Substitutions in a nanobody against a Pandoraea STAS domain-containing protein

Our target is a STAS domain-containing protein from Pandoraea.

Target sequence: MLALQTDLTHDTAGDVLAQAIDRIDAGETQVDCAGLAHFDSSALAVLLALRRHASRRGSTLAFTNLPTGLASLALVYGVDHLLSS

Starting nanobody, numbered sequentially along the chain: QWQLVESGGGLVQAGGSLRLSCTASGRTDSIDMYGWYRQTAGNEREWVAYIFILDITLYADSVKGRFTISRDNAKNTVYLQMNSLKPEDTAVYYCAAEDLEDTDGYSPDDFESWGQGTPVTVSS

Predicted starting complex, target first:
Amino acid sequence: MLALQTDLTHDTAGDVLAQAIDRIDAGETQVDCAGLAHFDSSALAVLLALRRHASRRGSTLAFTNLPTGLASLALVYGVDHLLSS
Amino acid sequence: QWQLVESGGGLVQAGGSLRLSCTASGRTDSIDMYGWYRQTAGNEREWVAYIFILDITLYADSVKGRFTISRDNAKNTVYLQMNSLKPEDTAVYYCAAEDLEDTDGYSPDDFESWGQGTPVTVSS
Repeated sequence: MLALQTDLTHDTAGDVLAQAIDRIDAGETQVDCAGLAHFDSSALAVLLALRRHASRRGSTLAFTNLPTGLASLALVYGVDHLLSS
Repeated sequence: QWQLVESGGGLVQAGGSLRLSCTASGRTDSIDMYGWYRQTAGNEREWVAYIFILDITLYADSVKGRFTISRDNAKNTVYLQMNSLKPEDTAVYYCAAEDLEDTDGYSPDDFESWGQGTPVTVSS
């Protein structure tokens, strides 16, 4: 399980993405968002990029505990279905 | 599907600027994401920047603050504005596009899926 830390904003997104990709390559299949406290639309982009990375490698990520604000952003941008189920 | 054509590469001195362009044609209305990657001799392609629907952007740490990805939907064109160029930025730059709902484990990583690339050389 890959547990996201408190900050996922435009300033941290590049590092978070790079580190998370390494964890997915090592076999992680779950991304736990419970720790996210400070995020902007960059967090949505990171989750979508991770989903794409896993899909290209033939695996499926499960995203759990999406904060309500991030789930609302996904809905507004029309991509909530890519992060659900 | 779609075709991507990169342009705008060239030779520039350190500290200079270039703007790369990537124009999409064909069935482009399903594209959710564009990306720029770069490759130096003997290395794998390195991610540079992504732009998603509604212009959400992500940057690699090595280019953050110097490069800006943007798009012009009227022209089906994505740009990479590269400022404060360094010799380390010397690479062939590739554009890629994705339909996020249609990616799978068999998506090719070969260069024909991304276009031919546009070379950038930064001299000291």

All the structures and binding effects here are computed, and it would take experiments to confirm them.

We begin with serine in place of Asp104, in the nanobody's CDR3 loop. The variant ranks about the same as its parent, the best design so far, so the parent stays. Aspartate only grazes the target's Arg56, and serine makes no stable contact. A negative charge this loosely engaged seems to contribute little.

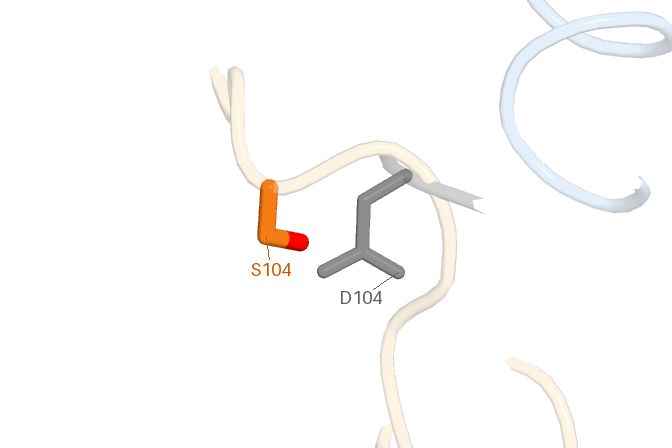
Serine in place of Asp104, with the parent overlaid on the variant's pose; old side chains are gray, new ones orange and target residues blue, though none is near enough to appear here. Only one of the repeated predictions is pictured each time, with dashes for its possible hydrogen bonds; the description keeps to bonds found in a majority of the models.

Next come glutamine in place of Met33 in CDR1 and leucine in place of Tyr59 in CDR2. This variant is predicted to bind worse and is dropped. In the parent, Met33 lies against the target's Arg52, while Tyr59 brushes its Gly14. Methionine may suit the hydrocarbon stretch of that arginine better than a polar amide does, but the variant cannot be placed reliably, and neither substitution can be blamed alone.

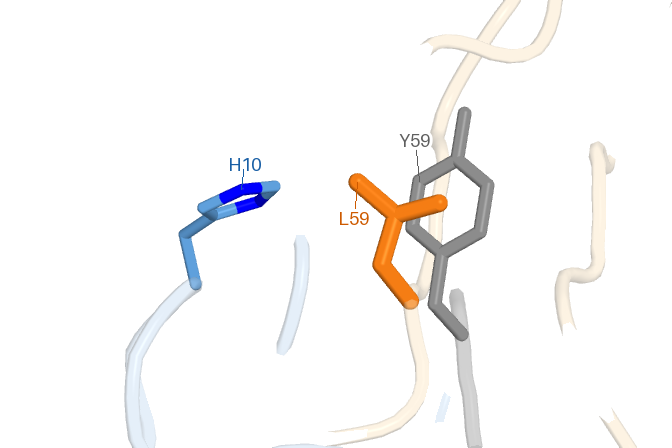
Leucine in place of Tyr59, with the target's His10.

With tyrosine in place of Leu58 in CDR2, the design ranks far worse, and we keep leucine. Leu58 nestles against the target's Ser42, Ala45 and Val46, a helical patch of small side chains. The variant has no dependable pose, so we can only infer that a large ring with a polar tip fits poorly there.

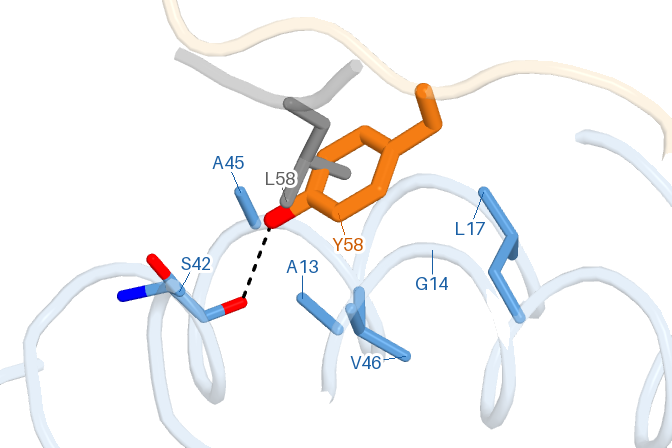
Tyrosine in place of Leu58, with target residues including Leu17, Ser42, Ala45 and Val46.

Alanine in place of Ser107 in CDR3 leaves the ranking essentially unchanged and is not kept. Serine's faint contact with the target's Arg56 disappears, as does the packing of the nanobody's Leu100 against target Leu82. Neither appears decisive in this parent.

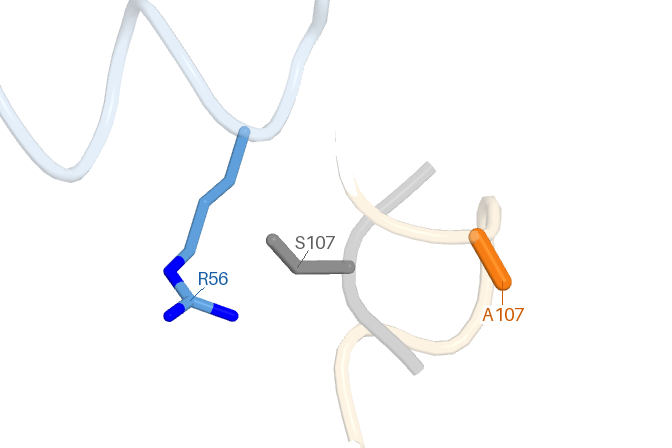
Alanine in place of Ser107, with the target's Arg56.

Now take tryptophan in place of Tyr59, together with serine in place of Gly105 in CDR3. Predicted binding is about the same, and the parent stands. The larger ring still only skims the target's Gly14. Serine extends glycine's light contact with target Ser55 and Arg56 to Arg57 and Gly58, without settling firmly on any of them.

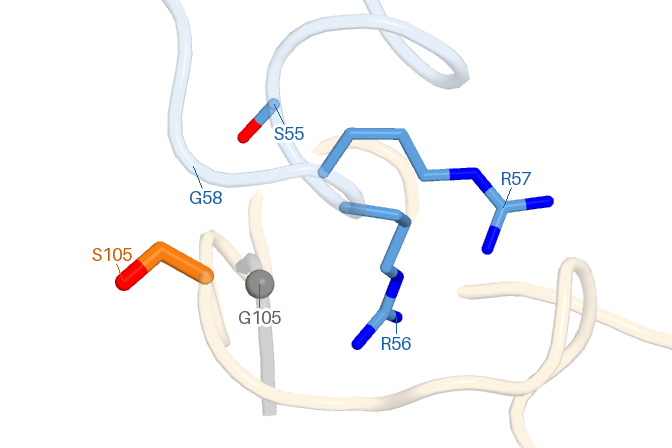
Serine in place of Gly105, with the target's Ser55 through Gly58.

Glutamine in place of Gly105 also ranks level with the parent and is set aside. Where glycine grazes the target's Ser55 and Arg56, glutamine grazes only Ser55. A longer, flexible polar side chain apparently finds nothing to hold.

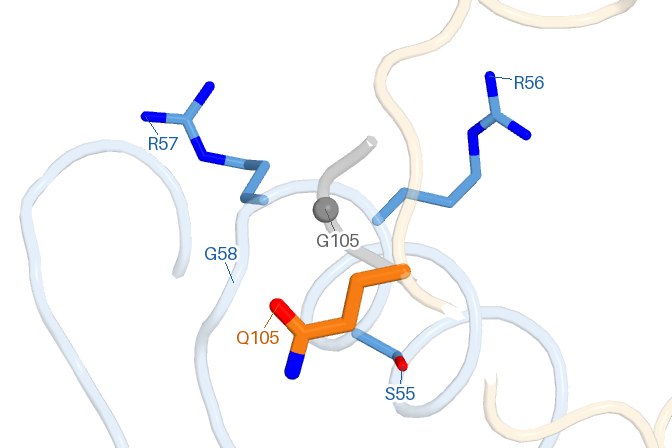
Glutamine in place of Gly105, with the target's Ser55 through Gly58.

With aspartate in place of Glu98 in CDR3, the nanobody is predicted to bind better, and this becomes the parent. Glutamate rests against the target's Arg52 and forms salt bridges with both Arg52 and Arg56. Aspartate keeps only the Arg52 interactions, while the nanobody's framework Lys64 gains packing against target Asp11. Losing a salt bridge hardly explains a gain; perhaps the shorter acid holds the same charge with less flexibility, or lets the nanobody sit more comfortably.

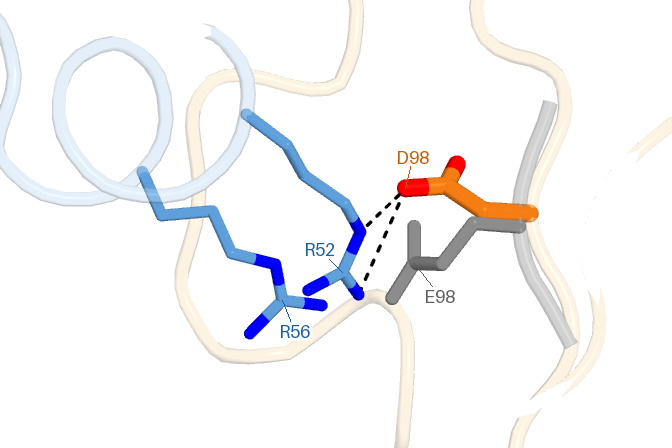
Aspartate in place of Glu98, with the target's Arg52 and Arg56.

Glycine in place of Ser107 and tyrosine in place of Phe111, both in CDR3, make no appreciable difference to the ranking, and neither is retained. Phe111 lies against the target's Arg52 and Arg56, and Ser107 brushes Arg56, but neither replacement holds a contact. The nanobody's Lys64 also loses its packing against target Asp11. The contacts do not explain why these losses cost so little.

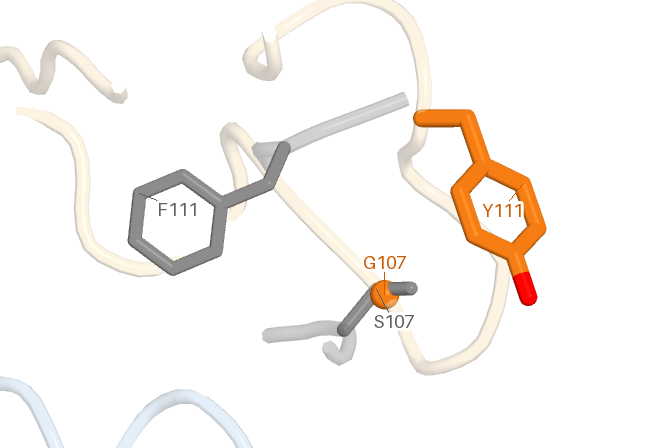
Tyrosine in place of Phe111 and glycine in place of Ser107, with the parent overlaid on the variant's pose and no target residue near enough to draw.

Tyrosine in place of Gly105 ranks better and is carried forward. Glycine has no stable contact in this parent, whereas tyrosine packs against the target's Arg56 and makes a backbone hydrogen bond to it. The nanobody's Asp110 also gains a salt bridge with target Arg52. An aromatic ring offers arginine a broad, flat surface, which may be what serine and glutamine lack, although those substitutions belong to an earlier parent.

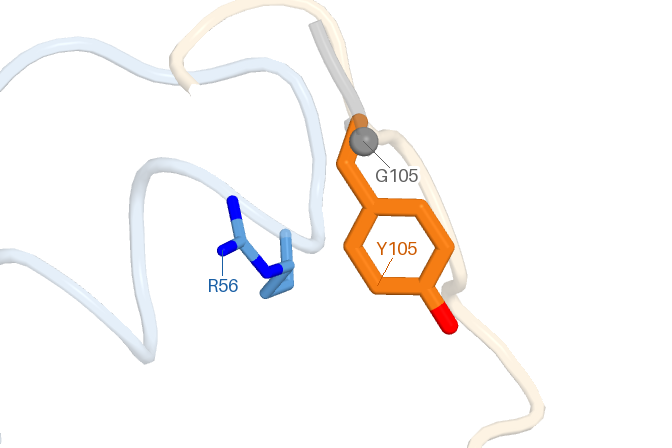
Tyrosine in place of Gly105, with the target's Arg56.

Staying in CDR3, we have tryptophan in place of Asp99 and glutamine in place of Leu100. The pair is predicted to bind far worse and is discarded. In the parent, Asp99 makes a backbone hydrogen bond to the target's Arg56, while Leu100 makes one to its Arg51 and packs against its Arg52 and Leu82. No trustworthy pose emerges for the variant. Trading an acid for a bulky ring near arginines could hurt, as could making a hydrophobic contact polar, and we cannot separate the two.

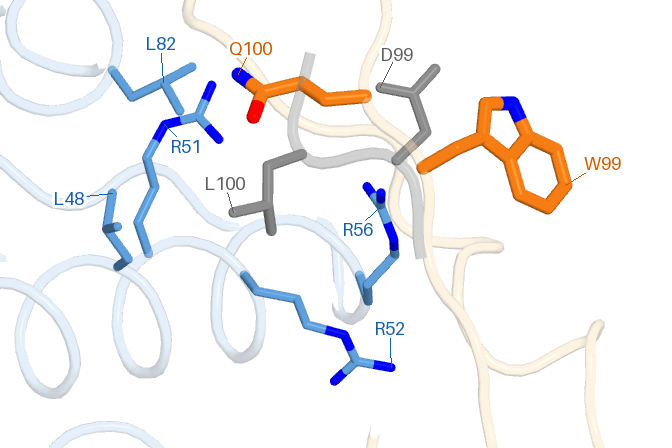
Tryptophan in place of Asp99 and glutamine in place of Leu100, overlaid on the parent's pose, with the target's Leu48, Arg51, Arg52, Arg56 and Leu82.

Back in CDR2, leucine in place of Ile56 is predicted to bind better, giving us a new parent. Isoleucine contacts the target's Ser41 and Tyr77; leucine keeps both and adds Leu44 and Ala45. Elsewhere, the nanobody's Asp61 gains contact with target Gly14, while its Tyr50 loses contact with target Leu17. Leucine and isoleucine are the same size, so the likely lesson is shape: branching farther from the backbone seems to fit this largely hydrophobic patch.

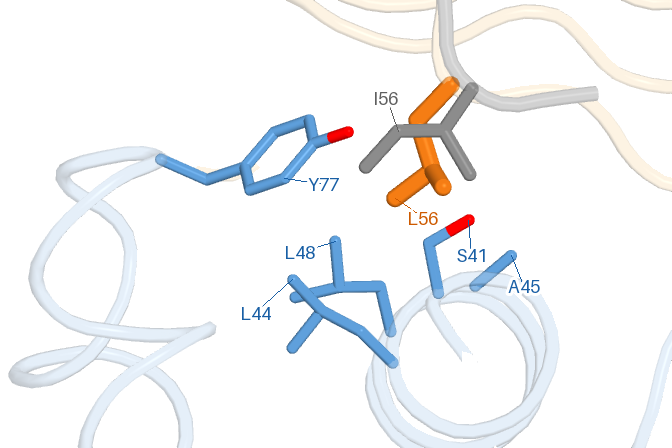
Leucine in place of Ile56, with the target's Ser41, Leu44, Ala45, Leu48 and Tyr77.

Proline in place of Ile53 in CDR2, combined with glycine in place of Ser107, ranks about the same, so the parent remains. Isoleucine only skims the target's Tyr77 and Val79, while proline sits against Val79. Glycine gives up serine's backbone-to-backbone hydrogen bond with target Arg56. Nearby, the nanobody's Asp104 gains a backbone hydrogen bond to that arginine as its Tyr105 loses one. Gains and losses may simply cancel.

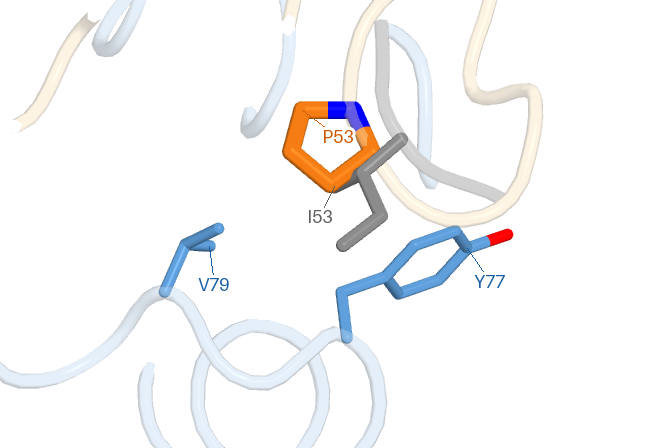
Proline in place of Ile53, with the target's Tyr77 and Val79.

Predicted binding hardly moves with tryptophan in place of Tyr106 in CDR3, and tyrosine stays. It lies against the target's Arg57 and Gly58, whereas tryptophan only brushes Arg56 and Gly58. The bigger ring buys no closer fit at this helix end.

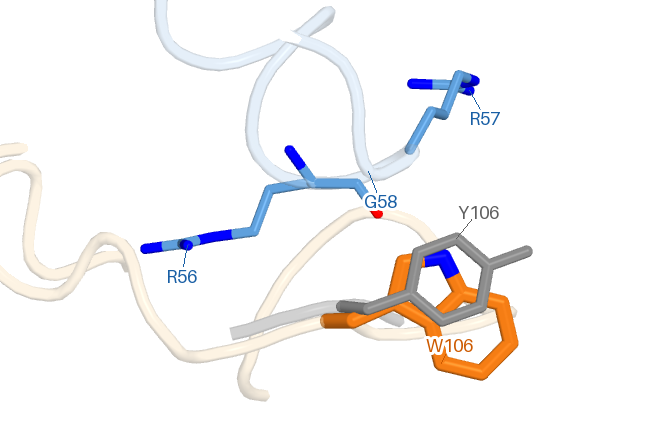
Tryptophan in place of Tyr106, with the target's Arg56, Arg57 and Gly58.

Glycine in place of Leu54 in CDR2 ranks on a par with the parent and is not adopted. Leucine's packing against the target's Tyr77 fades to a light touch. Other nanobody contacts shift: Ile53 and Glu101 reach target Leu82, Leu56 exchanges target Ala45 for Val79, and Trp47 and Tyr105 each lose an interaction. The new packing may make up for what is lost.

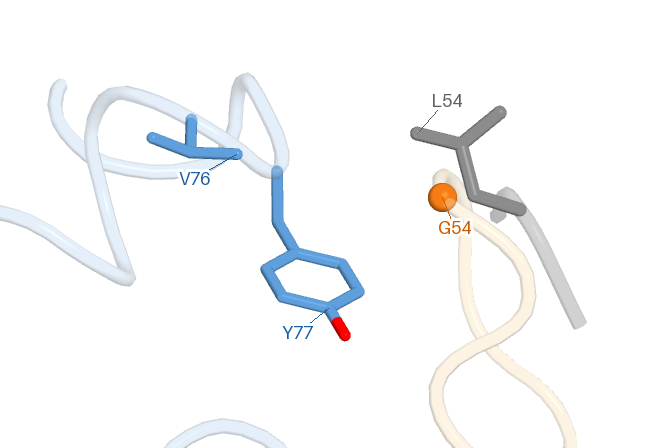
Glycine in place of Leu54, with the target's Val76 and Tyr77.

Putting glutamate back in place of Asp98 ranks worse, so aspartate remains. In this setting, both acids pack against the target's Arg52 and form salt bridges with Arg52 and Arg56. With glutamate, however, the neighboring Asp99 loses its backbone hydrogen bond to target Arg56. The extra length may disturb the loop, and both comparisons at this position favor the shorter acid.

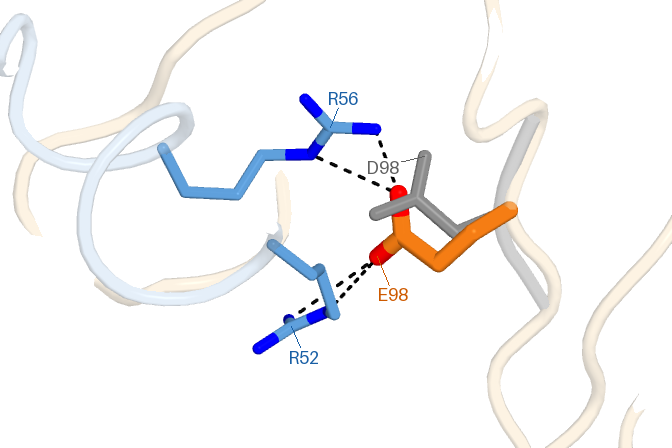
Glutamate in place of Asp98, with the target's Arg52 and Arg56.

Arginine in place of Glu101 and glutamate in place of Tyr105 give a CDR3 variant that ranks far worse and is dropped. Glu101 packs against and hydrogen-bonds to the target's His81, while arginine merely grazes its Leu82. Glutamate at 105 loses tyrosine's packing and backbone hydrogen bond with target Arg56, so opposite charge alone does not secure a contact. Either substitution, or both, could account for the fall.

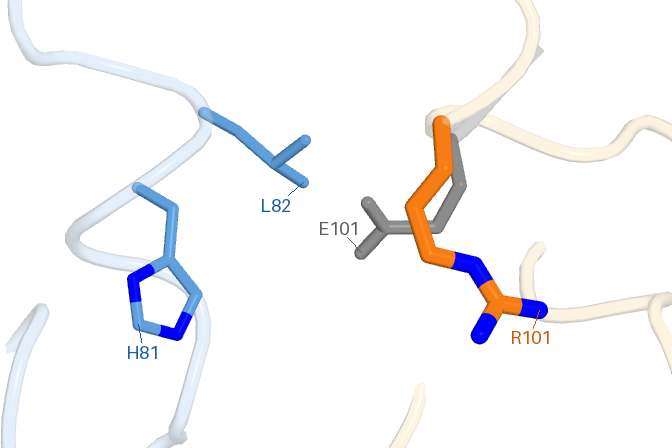
Arginine in place of Glu101, with the target's His81 and Leu82.

Now combine proline in place of Ile53 with glycine in place of Leu54. This variant is predicted to bind better, and both are kept. Position 53 shifts its light contacts from the target's Tyr77 and Val79 to Val79 and Leu82, and position 54 loosens against Tyr77. The nanobody's Leu56 exchanges target Ala45 for Val79, while its Trp47 and Asp61 lose packing against target Gly14. These contacts offer no clear explanation. Since neither glycine alone nor proline paired with Gly107 improves the same parent, the neighbors may cooperate, with rigid proline and flexible glycine favoring a useful turn in CDR2.

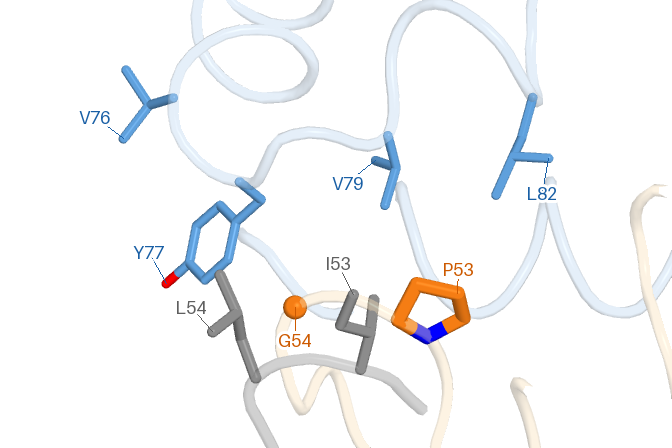
Proline in place of Ile53 and glycine in place of Leu54, with the target's Val76, Tyr77, Val79 and Leu82.

That variant is the best overall. It carries Pro53, Gly54, Leu56, Asp98 and Tyr105, ranks far better than the start, and has a confidently predicted interface.

Final sequence: QWQLVESGGGLVQAGGSLRLSCTASGRTDSIDMYGWYRQTAGNEREWVAYIFPGDLTLYADSVKGRFTISRDNAKNTVYLQMNSLKPEDTAVYYCAADDLEDTDYYSPDDFESWGQGTPVTVSS

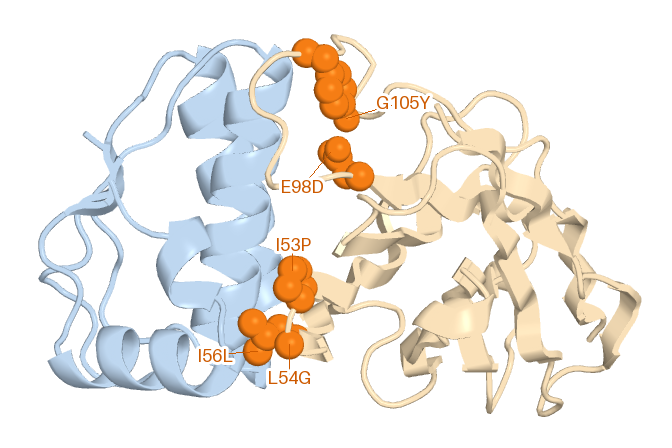
The whole final complex, with the target pale blue, the nanobody pale orange and side chains that differ from the start as orange spheres.

So what does this target want? Along its hydrophobic helical surface, the predictions favor closely fitting nonpolar side chains in CDR2. Leu56 meets the target's Ser41, Leu44, Tyr77 and Val79, and Leu58 meets its Ala45 and Val46. The nanobody's Trp47, Tyr50 and Phe52 add aromatic packing, though no variant tests them. At 53 and 54, proline and glycine are favored as a pair.

Around the target's Arg52, Arg56 and Arg57, the predictions favor acids and aromatic rings in CDR3, especially a short acid at 98 and tyrosine at 105, supported by Asp110 and by backbone hydrogen bonds. Leu100 and Glu101 extend the nanobody's contact to the target's Leu82 and His81.

The clearest single substitution to avoid is tyrosine at 58. On the evidence of paired substitutions only, the predictions also disfavor glutamine at 33 with leucine at 59, tryptophan at 99 with glutamine at 100, and arginine at 101 with glutamate at 105. Simply enlarging the rings at 59 or 106 shows no predicted benefit.